Side-chain replacements in a nanobody against a ribosomal subunit interface protein

The starting design is a nanobody of 121 residues, modelled with its three CDR loops and part of its framework lying across the strands of a ribosomal subunit interface protein from a Gemmatimonadota bacterium. All structures and binding effects here are computed predictions, not experimental findings.

Target sequence: MEVRITSRHSTLSESLRDRAEDLLSKLNKYGARISVVEMIFDEGKNSKNIEGILHIDGRDPIVAAGAGYDFNEALGQVNDRLKRQLRKLQEQVADHRALSRAEALSQE

Starting design: QVQLVESGGGLVQAGDSLRLSCAASGLTDSIRLMGWFRQAPGREREFVASISRRGDFTYGTDSVKGRFAISRDNAKNTMYLQMNSLKPEDTAVYYCAAFAVSGDDDQLIYWGQGTQVTVSS

Folding the sequences together gives this model.
């Protein structure tokens, strides 16, 4: 998996970049074969904005956006939305095979 | 709604170039990514290349890297695919796609009707 983090404005802080990379590295847990993840940081009129793009082997790309007062808030939103879309993809594969879930929801 | 119209396909010989265009219209502000896909007869649709809404991120599959270049003109809401050094295996219907984010955080995908590219040996 290749990770690309871009800012359209000033340089991202090292801690924000490290958090983004850490969150994106965990997306592999959802079983999709992610080839490239792109995360684009930008400042809008009234908010900090992040765009996320996942390229997945054999699947259509997944896109998500987030906005917040600061980039940490926007990053959390994008990460949650990417995870939601990966979970939906995972459920679609499971439903297509007509298999019941093997695991109980004990840790939810 | 978003409408996508492809153009620029045709019949060419191996080694030739073509430029595909995809004009987007309608409610285009929600689009986050645009891309090209292709489908050869008897095969599944495959991803070719993509470009971000502002044109600052591009990605292409390994089979087309170095030969195809994706670009866009945001004033015209038009995406382009410059295809160089075409090979018979590039023969397919090429589809434009737009990937948008809805208000419920759901992804919407819009497709064009396709343009035929045929590369003879």
């Amino acid at each position: 998996m290749e990770v690309r983090i871009t800012s359209r404005h000033s340089t991202l802080s090292e801690s924000l970049r490290d958090r983004a990379e850490d969150l994106l590295s965990k997306l592999n847990k959802y079983g999709a074969r992610i080839s490239v993840v792109e995360m684009i940081f930008d400042e809008g009129k009234n908010s900090k904005n992040i765009e996320g793009i996942l390229h997945i082997d054999g699947r259509d790309p997944i896109v998500a956006a987030g906005a917040g007062y600061d980039f940490n808030e926007a990053l959390g939103q994008v990460n949650d939305r990417l995870k939601r879309q990966l979970r939906k993809l995972q459920e679609q594969v499971a439903d297509h095979r007509a298999l019941s879930r093997a695991e109980a929801l004990s840790q939810e | 709604q978003v409408q996508l119209v492809e153009s620029g396909g045709g019949l060419v010989q191996a080694g030739d170039s073509l430029r595909l265009s995809c004009a987007a219209s309608g409610l285009t502000d929600s689009i986050r990514l645009m891309g090209w896909f292709r489908q050869a007869p008897g095969r599944e649709r495959e991803f070719v290349a993509s470009i971000s809404r502002r044109g600052d991120f591009t990605y292409g599959t390994d089979s087309v890297k170095g030969r195809f270049a994706i670009s866009r003109d945001n004033a015209k809401n038009t995406m382009y695919l410059q295809m160089n050094s075409l090979k018979p295996e590039d023969t397919a219907v090429y589809y434009c796609a737009a990937f948008a984010v809805s208000g419920d955080d759901d992804q919407l995908i819009y497709w064009g009707q396709g343009t035929q590219v045929t590369v003879s040996s």

Residues are numbered sequentially along each chain, without an antibody numbering scheme. The binder's CDR1 and nearby framework cover the target's I53, P61 and V63. CDR2 lies over a mixed surface that includes target R4, R8, E38 and H55, while CDR3 runs from target V63 toward the helix bearing R81. Each step alters the parent sequence, meaning the best design so far, and is compared with it.

The first step makes two replacements, S to L at position 50 in CDR2 and V to T at position 101 in CDR3. This binder is predicted to bind far less avidly than the parent sequence. In the parent, binder S50 hydrogen-bonds to target H55, and binder V101 rests against target V63 and A64. Leucine cannot make that bond, and threonine brings a hydroxyl to a nonpolar patch. The variant has no reliable modelled placement, and either change could be responsible.

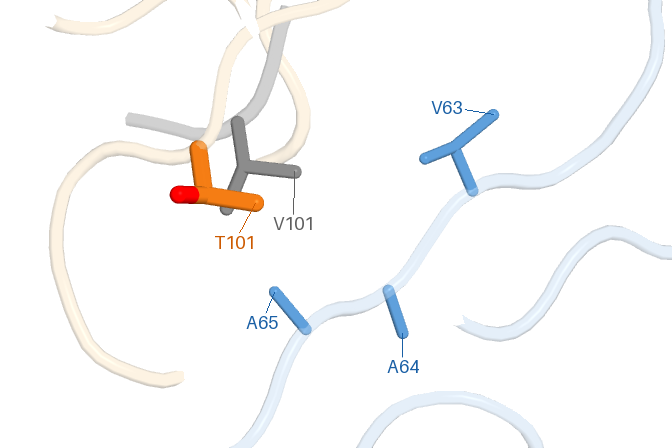
V to T at position 101 beside target V63, A64 and A65, with the old side chain gray, the new one orange and target residues blue. Here and below, any dashes link polar atoms that lie close in one sampled model; only those that persist from model to model count as bonds in the text.

L to D at position 33 in CDR1 is likely to be very detrimental to binding. The parent's leucine nestles among target I53, P61 and V63, whereas the variant finds no dependable fit. A carboxylate in this hydrophobic patch would probably give up water without gaining a partner.

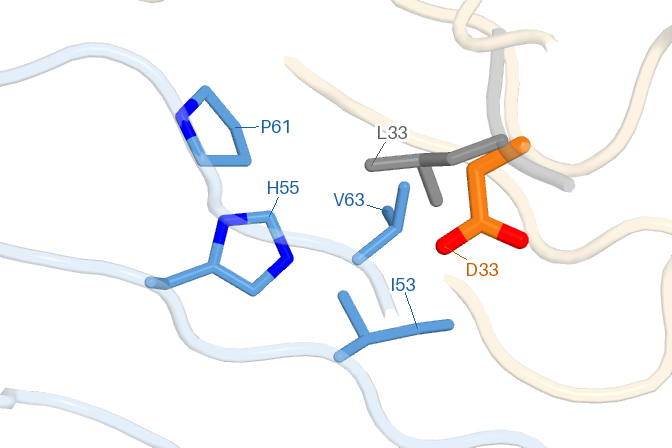
L to D at position 33, with the variant laid onto the parent's pose, near target I53, H55, P61 and V63.

F to S at position 99 with I to A at position 109, both in CDR3, produces much looser predicted binding. Binder F99 covers target D60, P61 and V63, and binder I109 leans on D60. Both replacements remove nonpolar bulk, which may be why no trustworthy complex emerges, but their effects cannot be separated.

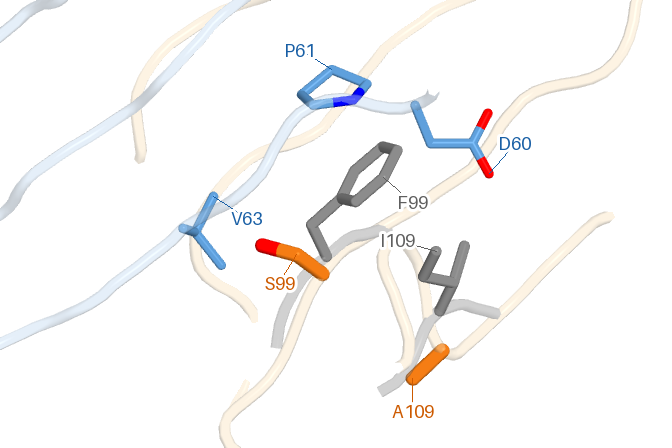
F to S at position 99 and I to A at position 109, laid onto the parent's pose, near target D60, P61 and V63.

The binder with S to V at position 52 and D to G at position 56, both in CDR2, should bind about as avidly as the parent sequence. Valine reaches target I53, which serine only grazes, while glycine gives up the aspartate's salt bridge to target R8. Binder R32 also leaves target V63, and binder R54 loses its salt bridge to target D42. Gains and losses may offset one another.

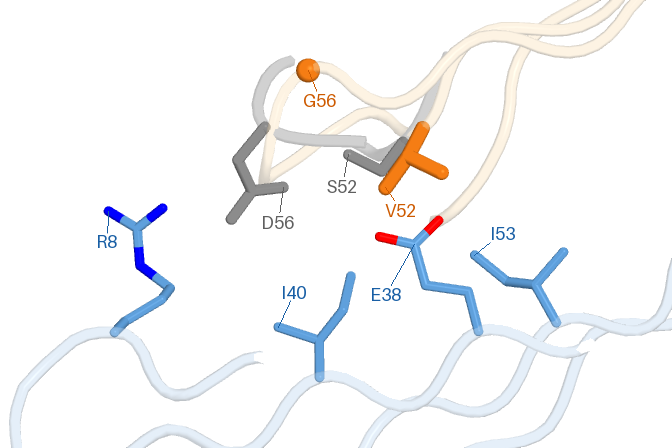
S to V at position 52 and D to G at position 56, with target R8, E38, I40 and I53.

D to G at position 105 in CDR3 is likely to be neutral for binding. The aspartate forms a salt bridge with target R81, while glycine merely brushes R81, R84 and Q85. Binder T58 and Q107 also lose hydrogen bonds. The salt bridge appears dispensable, perhaps because water competes well for these charges.

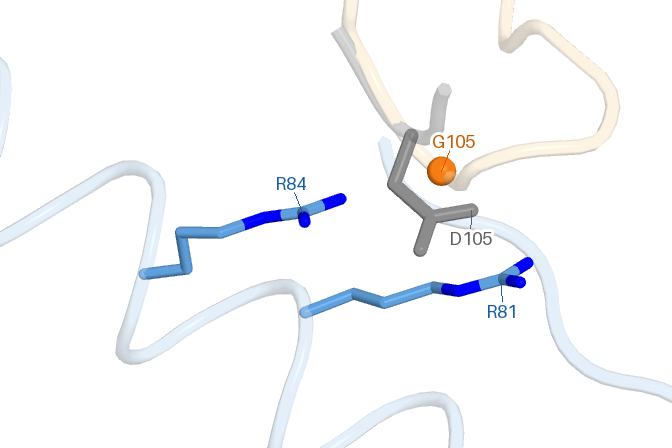
D to G at position 105, with target R81 and R84.

R to Q at position 54 in CDR2 produces roughly equivalent predicted binding. Arginine pairs with target D42 but lies close to the like charge of target R8. Glutamine stays against R8 and hydrogen-bonds to it, so it plausibly sheds an attraction and a repulsion together.

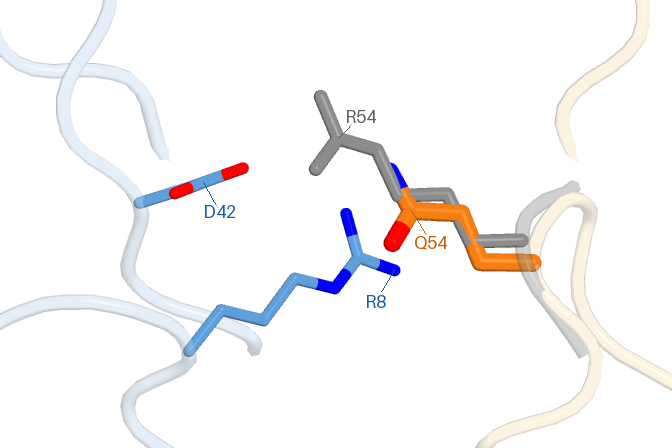
R to Q at position 54, with target R8 and D42.

The binder with S to G at position 50 is expected to bind much less avidly than the parent sequence. Glycine removes the hydroxyl that bonds to target H55, and the model cannot place the variant with confidence. This single replacement suggests that the serine matters, through that bond or by steadying CDR2.

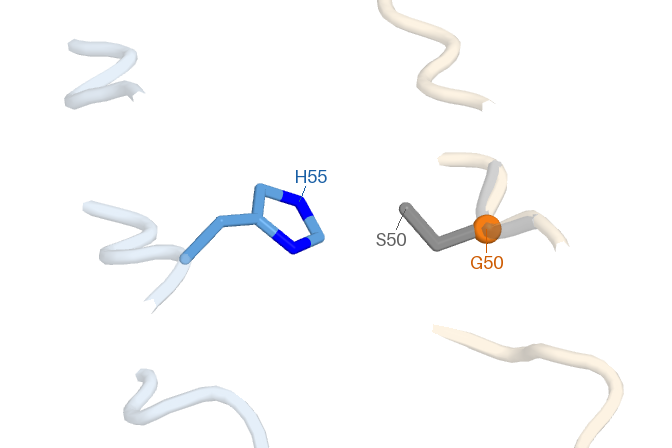
S to G at position 50, laid onto the parent's pose, next to target H55.

L to R at position 33 together with F to N at position 57 in CDR2 is likely to be strongly detrimental to binding. The pair puts a charge in the hydrophobic patch and removes a ring that spans target R4, E38, I53 and H55. No convincing binding mode remains, and either loss might explain it.

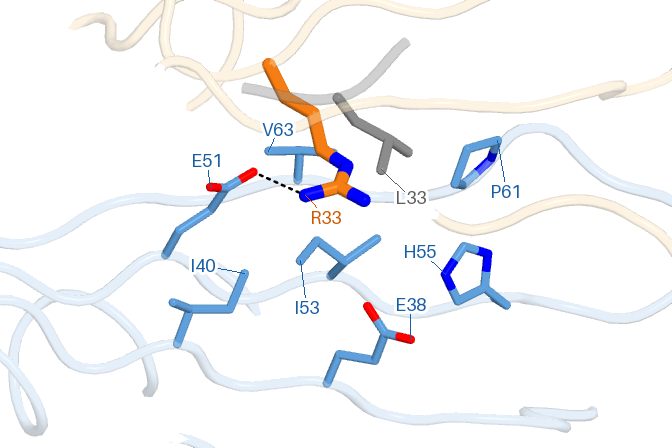
L to R at position 33, with target E38, I40, E51, I53, H55, P61 and V63.

D to A at position 56 produces tighter predicted binding. The salt bridge to target R8 disappears, but the alanine methyl meets target I40, and binder F57 gains contact with target I5. A small nonpolar group seems to suit this spot better than a charge. Glycine has no such methyl, although its earlier result is entangled with a second replacement. The A56 variant becomes the parent sequence.

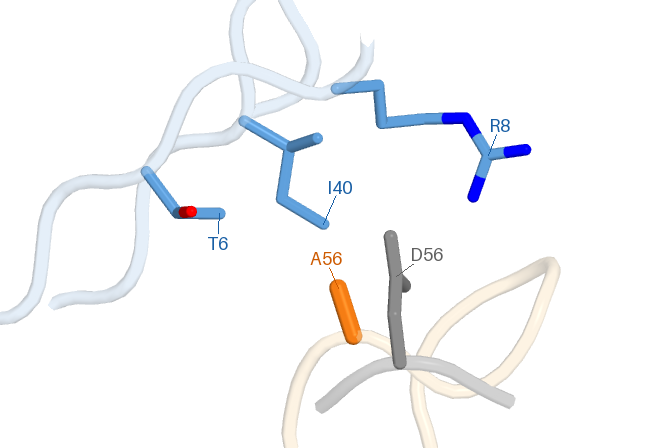
D to A at position 56, with target T6, R8 and I40.

The binder with L to N at position 33 and R to Y at position 54 should bind far less avidly than the parent sequence. The parent holds target I53, P61 and V63 with its leucine and touches target R8 with its arginine, but the variant's placement is uncertain. Every polar substitute at position 33 has accompanied a large predicted loss, though tyrosine may contribute here.

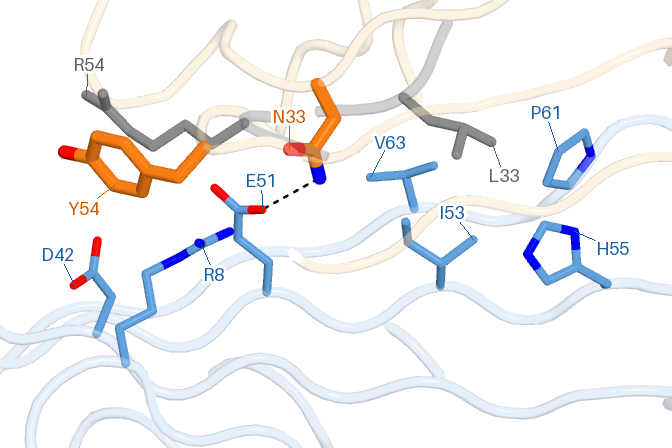
L to N at position 33 and R to Y at position 54, with target R8, D42, E51, I53, H55, P61 and V63.

R to K at position 32 in CDR1 with G to S at position 55 in CDR2 is likely to be beneficial for binding. Lysine keeps the salt bridge to target E51 and the contact with V63, but no longer reaches A65. Serine hydrogen-bonds to target E38 and touches I40, where glycine made no lasting contact. Binder S52 now also bonds to E38, and binder R54 gains a backbone hydrogen bond with target R8, although binder A56 leaves I40. The added polar network is a plausible cause, but neither replacement is tested alone. Both enter the parent sequence.

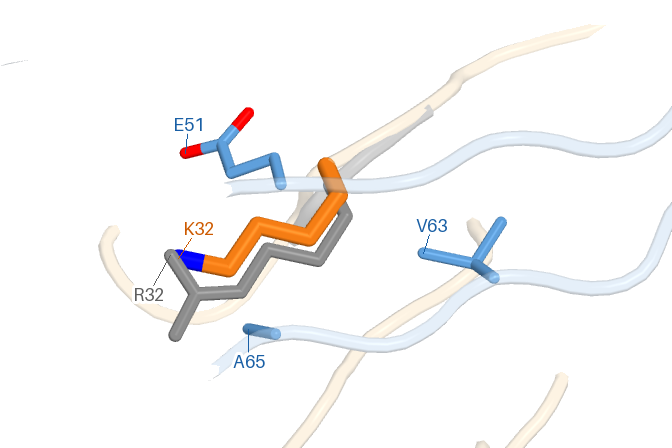
R to K at position 32, with target E51, V63 and A65.

S to D at position 52 with Y to V at position 59, both in CDR2, produces much looser predicted binding, and the binder shifts on the target. Aspartate trades the hydrogen bond to target E38 for a salt bridge with R8, but sits near the like charge of E51. Valine gives up the tyrosine's contacts with target S35, V36 and H55 and makes a backbone hydrogen bond with R4. Repulsion and lost packing may both contribute.

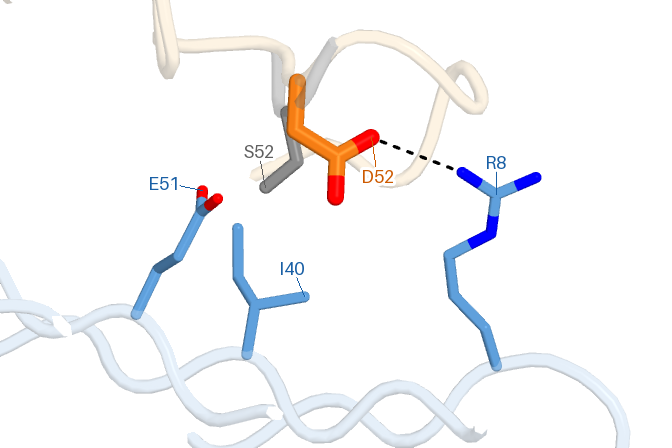
S to D at position 52, with the parent laid onto the new pose, near target R8, I40 and E51.

The binder with I to V at position 109 should bind about as avidly as the parent sequence. Isoleucine by now only skims target D60, and valine makes no persistent contact, so there seems little to lose.

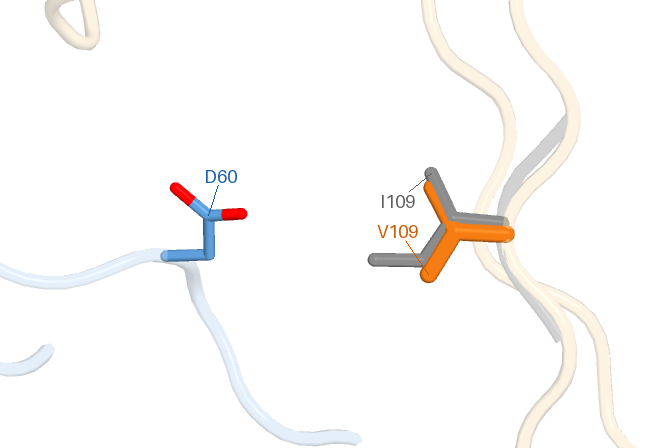
I to V at position 109, near target D60.

S to K at position 52 is likely to be highly detrimental to binding. Lysine replaces the hydrogen bond to target E38 with a salt bridge and lies against I40 and I53. Yet binder K32 loses target V63, and binder R54 loses target D42 and E51. The long, charged side chain may disturb its neighbours, a problem that the compact, uncharged valine tried earlier would largely avoid.

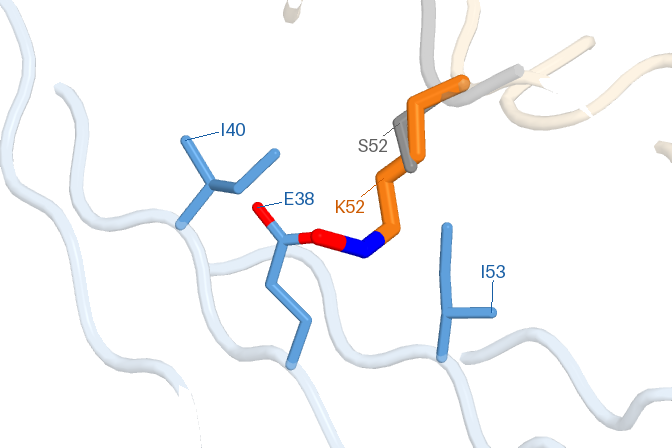
S to K at position 52, with target E38, I40 and I53.

F to L at position 57 with D to N at position 106 in CDR3 produces far looser predicted binding. The ring's contacts with target R4, V36 and E38 give way to a backbone hydrogen bond with R4. Asparagine loses the aspartate's salt bridges to target R84 and K88. Binder R54 also loses its bonds to target R8 and D42, and new contacts nearby apparently do not compensate. This step alone cannot apportion the loss.

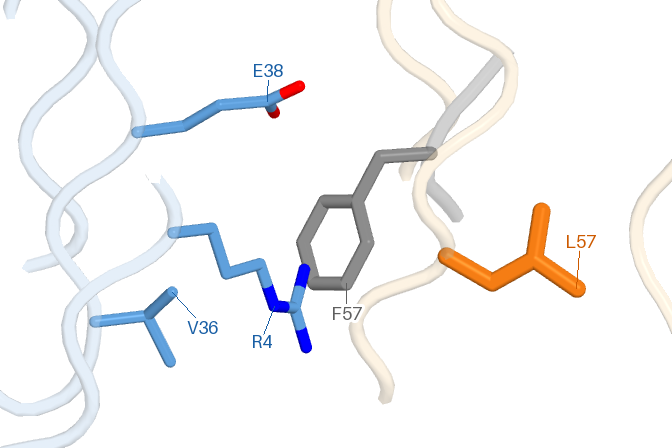
F to L at position 57, with target R4, V36 and E38.

The binder with Y to N at position 59 is expected to bind about as avidly as the parent sequence. Asparagine gives up target S35 and V36 but stays against H55 and adds a hydrogen bond to it. The ring thus seems replaceable when contact with H55 survives, which it does not in the valine variant.

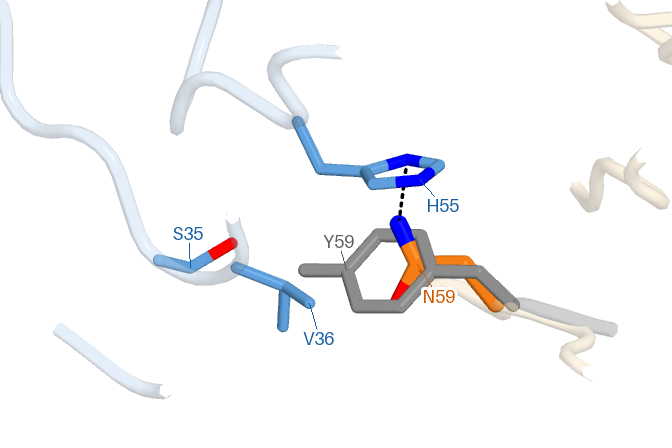
Y to N at position 59, with target S35, V36 and H55.

D to G at position 105 with D to R at position 106 is likely to be beneficial for binding. Position 105 hardly meets the target before or after, and arginine abandons the salt bridges to target R84 and K88 without finding a regular partner. Elsewhere, binder F57 gains target H55 and binder Q107 gains target V63, while binder K32, R54 and S55 each lose a contact. These contacts do not clearly explain the improvement. Glycine alone was neutral, but in an earlier parent, so arginine cannot take sole credit. Since the salt bridges at 106 prove dispensable here, the earlier loss with L57 and N106 more probably reflects the missing ring. Both replacements join the parent sequence.

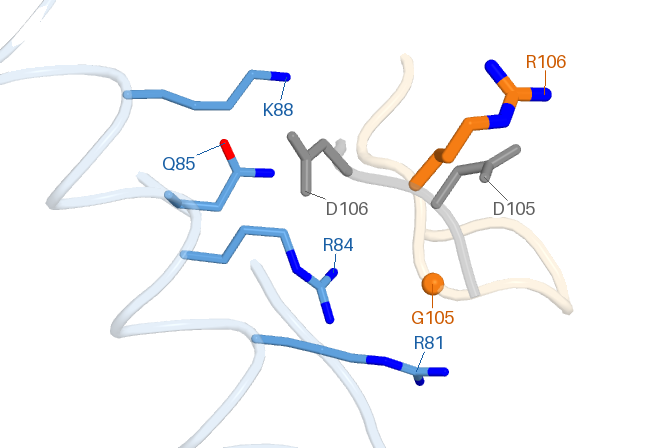
D to R at position 106 and D to G at position 105, with target R81, R84, Q85 and K88.

S to T at position 55 with V to I at position 101 produces about equivalent predicted binding. Threonine keeps the hydrogen bond to target E38 and adds contact with I40, while isoleucine covers target V63, A64 and A65 just as valine does. Binder R54 regains its salt bridge to target D42. Both replacements conserve the local chemistry, and the parent sequence stands.

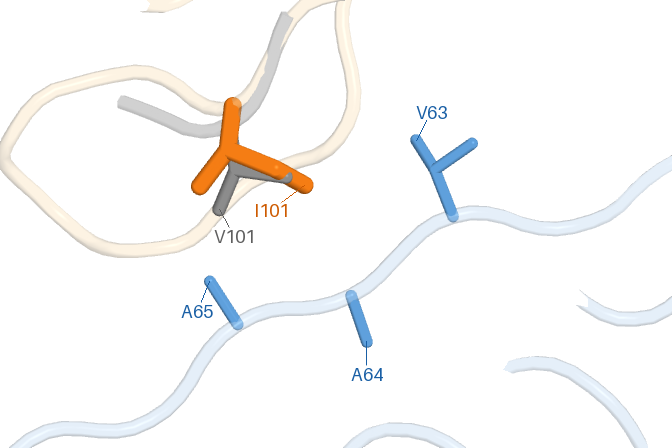
V to I at position 101, with target V63, A64 and A65.

The best design overall therefore carries K32, S55, A56, G105 and R106. It is predicted to bind far better than the starting design, with a confidently modelled interface.

Final design: QVQLVESGGGLVQAGDSLRLSCAASGLTDSIKLMGWFRQAPGREREFVASISRRSAFTYGTDSVKGRFAISRDNAKNTMYLQMNSLKPEDTAVYYCAAFAVSGDGRQLIYWGQGTQVTVSS

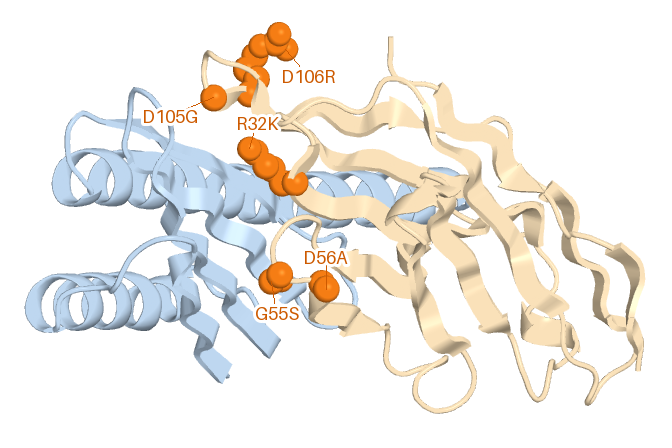
The whole final complex, with the target pale blue, the binder pale orange and side chains that differ from the start as orange spheres.

For this target, the predictions favor nonpolar cover over I53, P61 and V63 through A65, supplied by binder L33, F99 and a valine or isoleucine at 101. They favor an aromatic ring at binder position 57, across target R4, V36, E38 and H55, with tyrosine or asparagine at 59 keeping contact with H55. Serine is preferred at 50, small hydroxyl-bearing side chains at 52 and 55 suit target E38, and alanine does better than aspartate at 56. A positive side chain at 32 pairs with target E51.

The predictions argue against polar or charged residues at binder position 33, either charge at 52, and loss of the serine at 50. Less firmly, because the evidence comes from paired replacements, they discourage removing the rings at 57 and 99. Acidic residues at 105 and 106 appear unnecessary despite the basic target surface nearby, so a new salt bridge is not in itself a reason to expect tighter binding.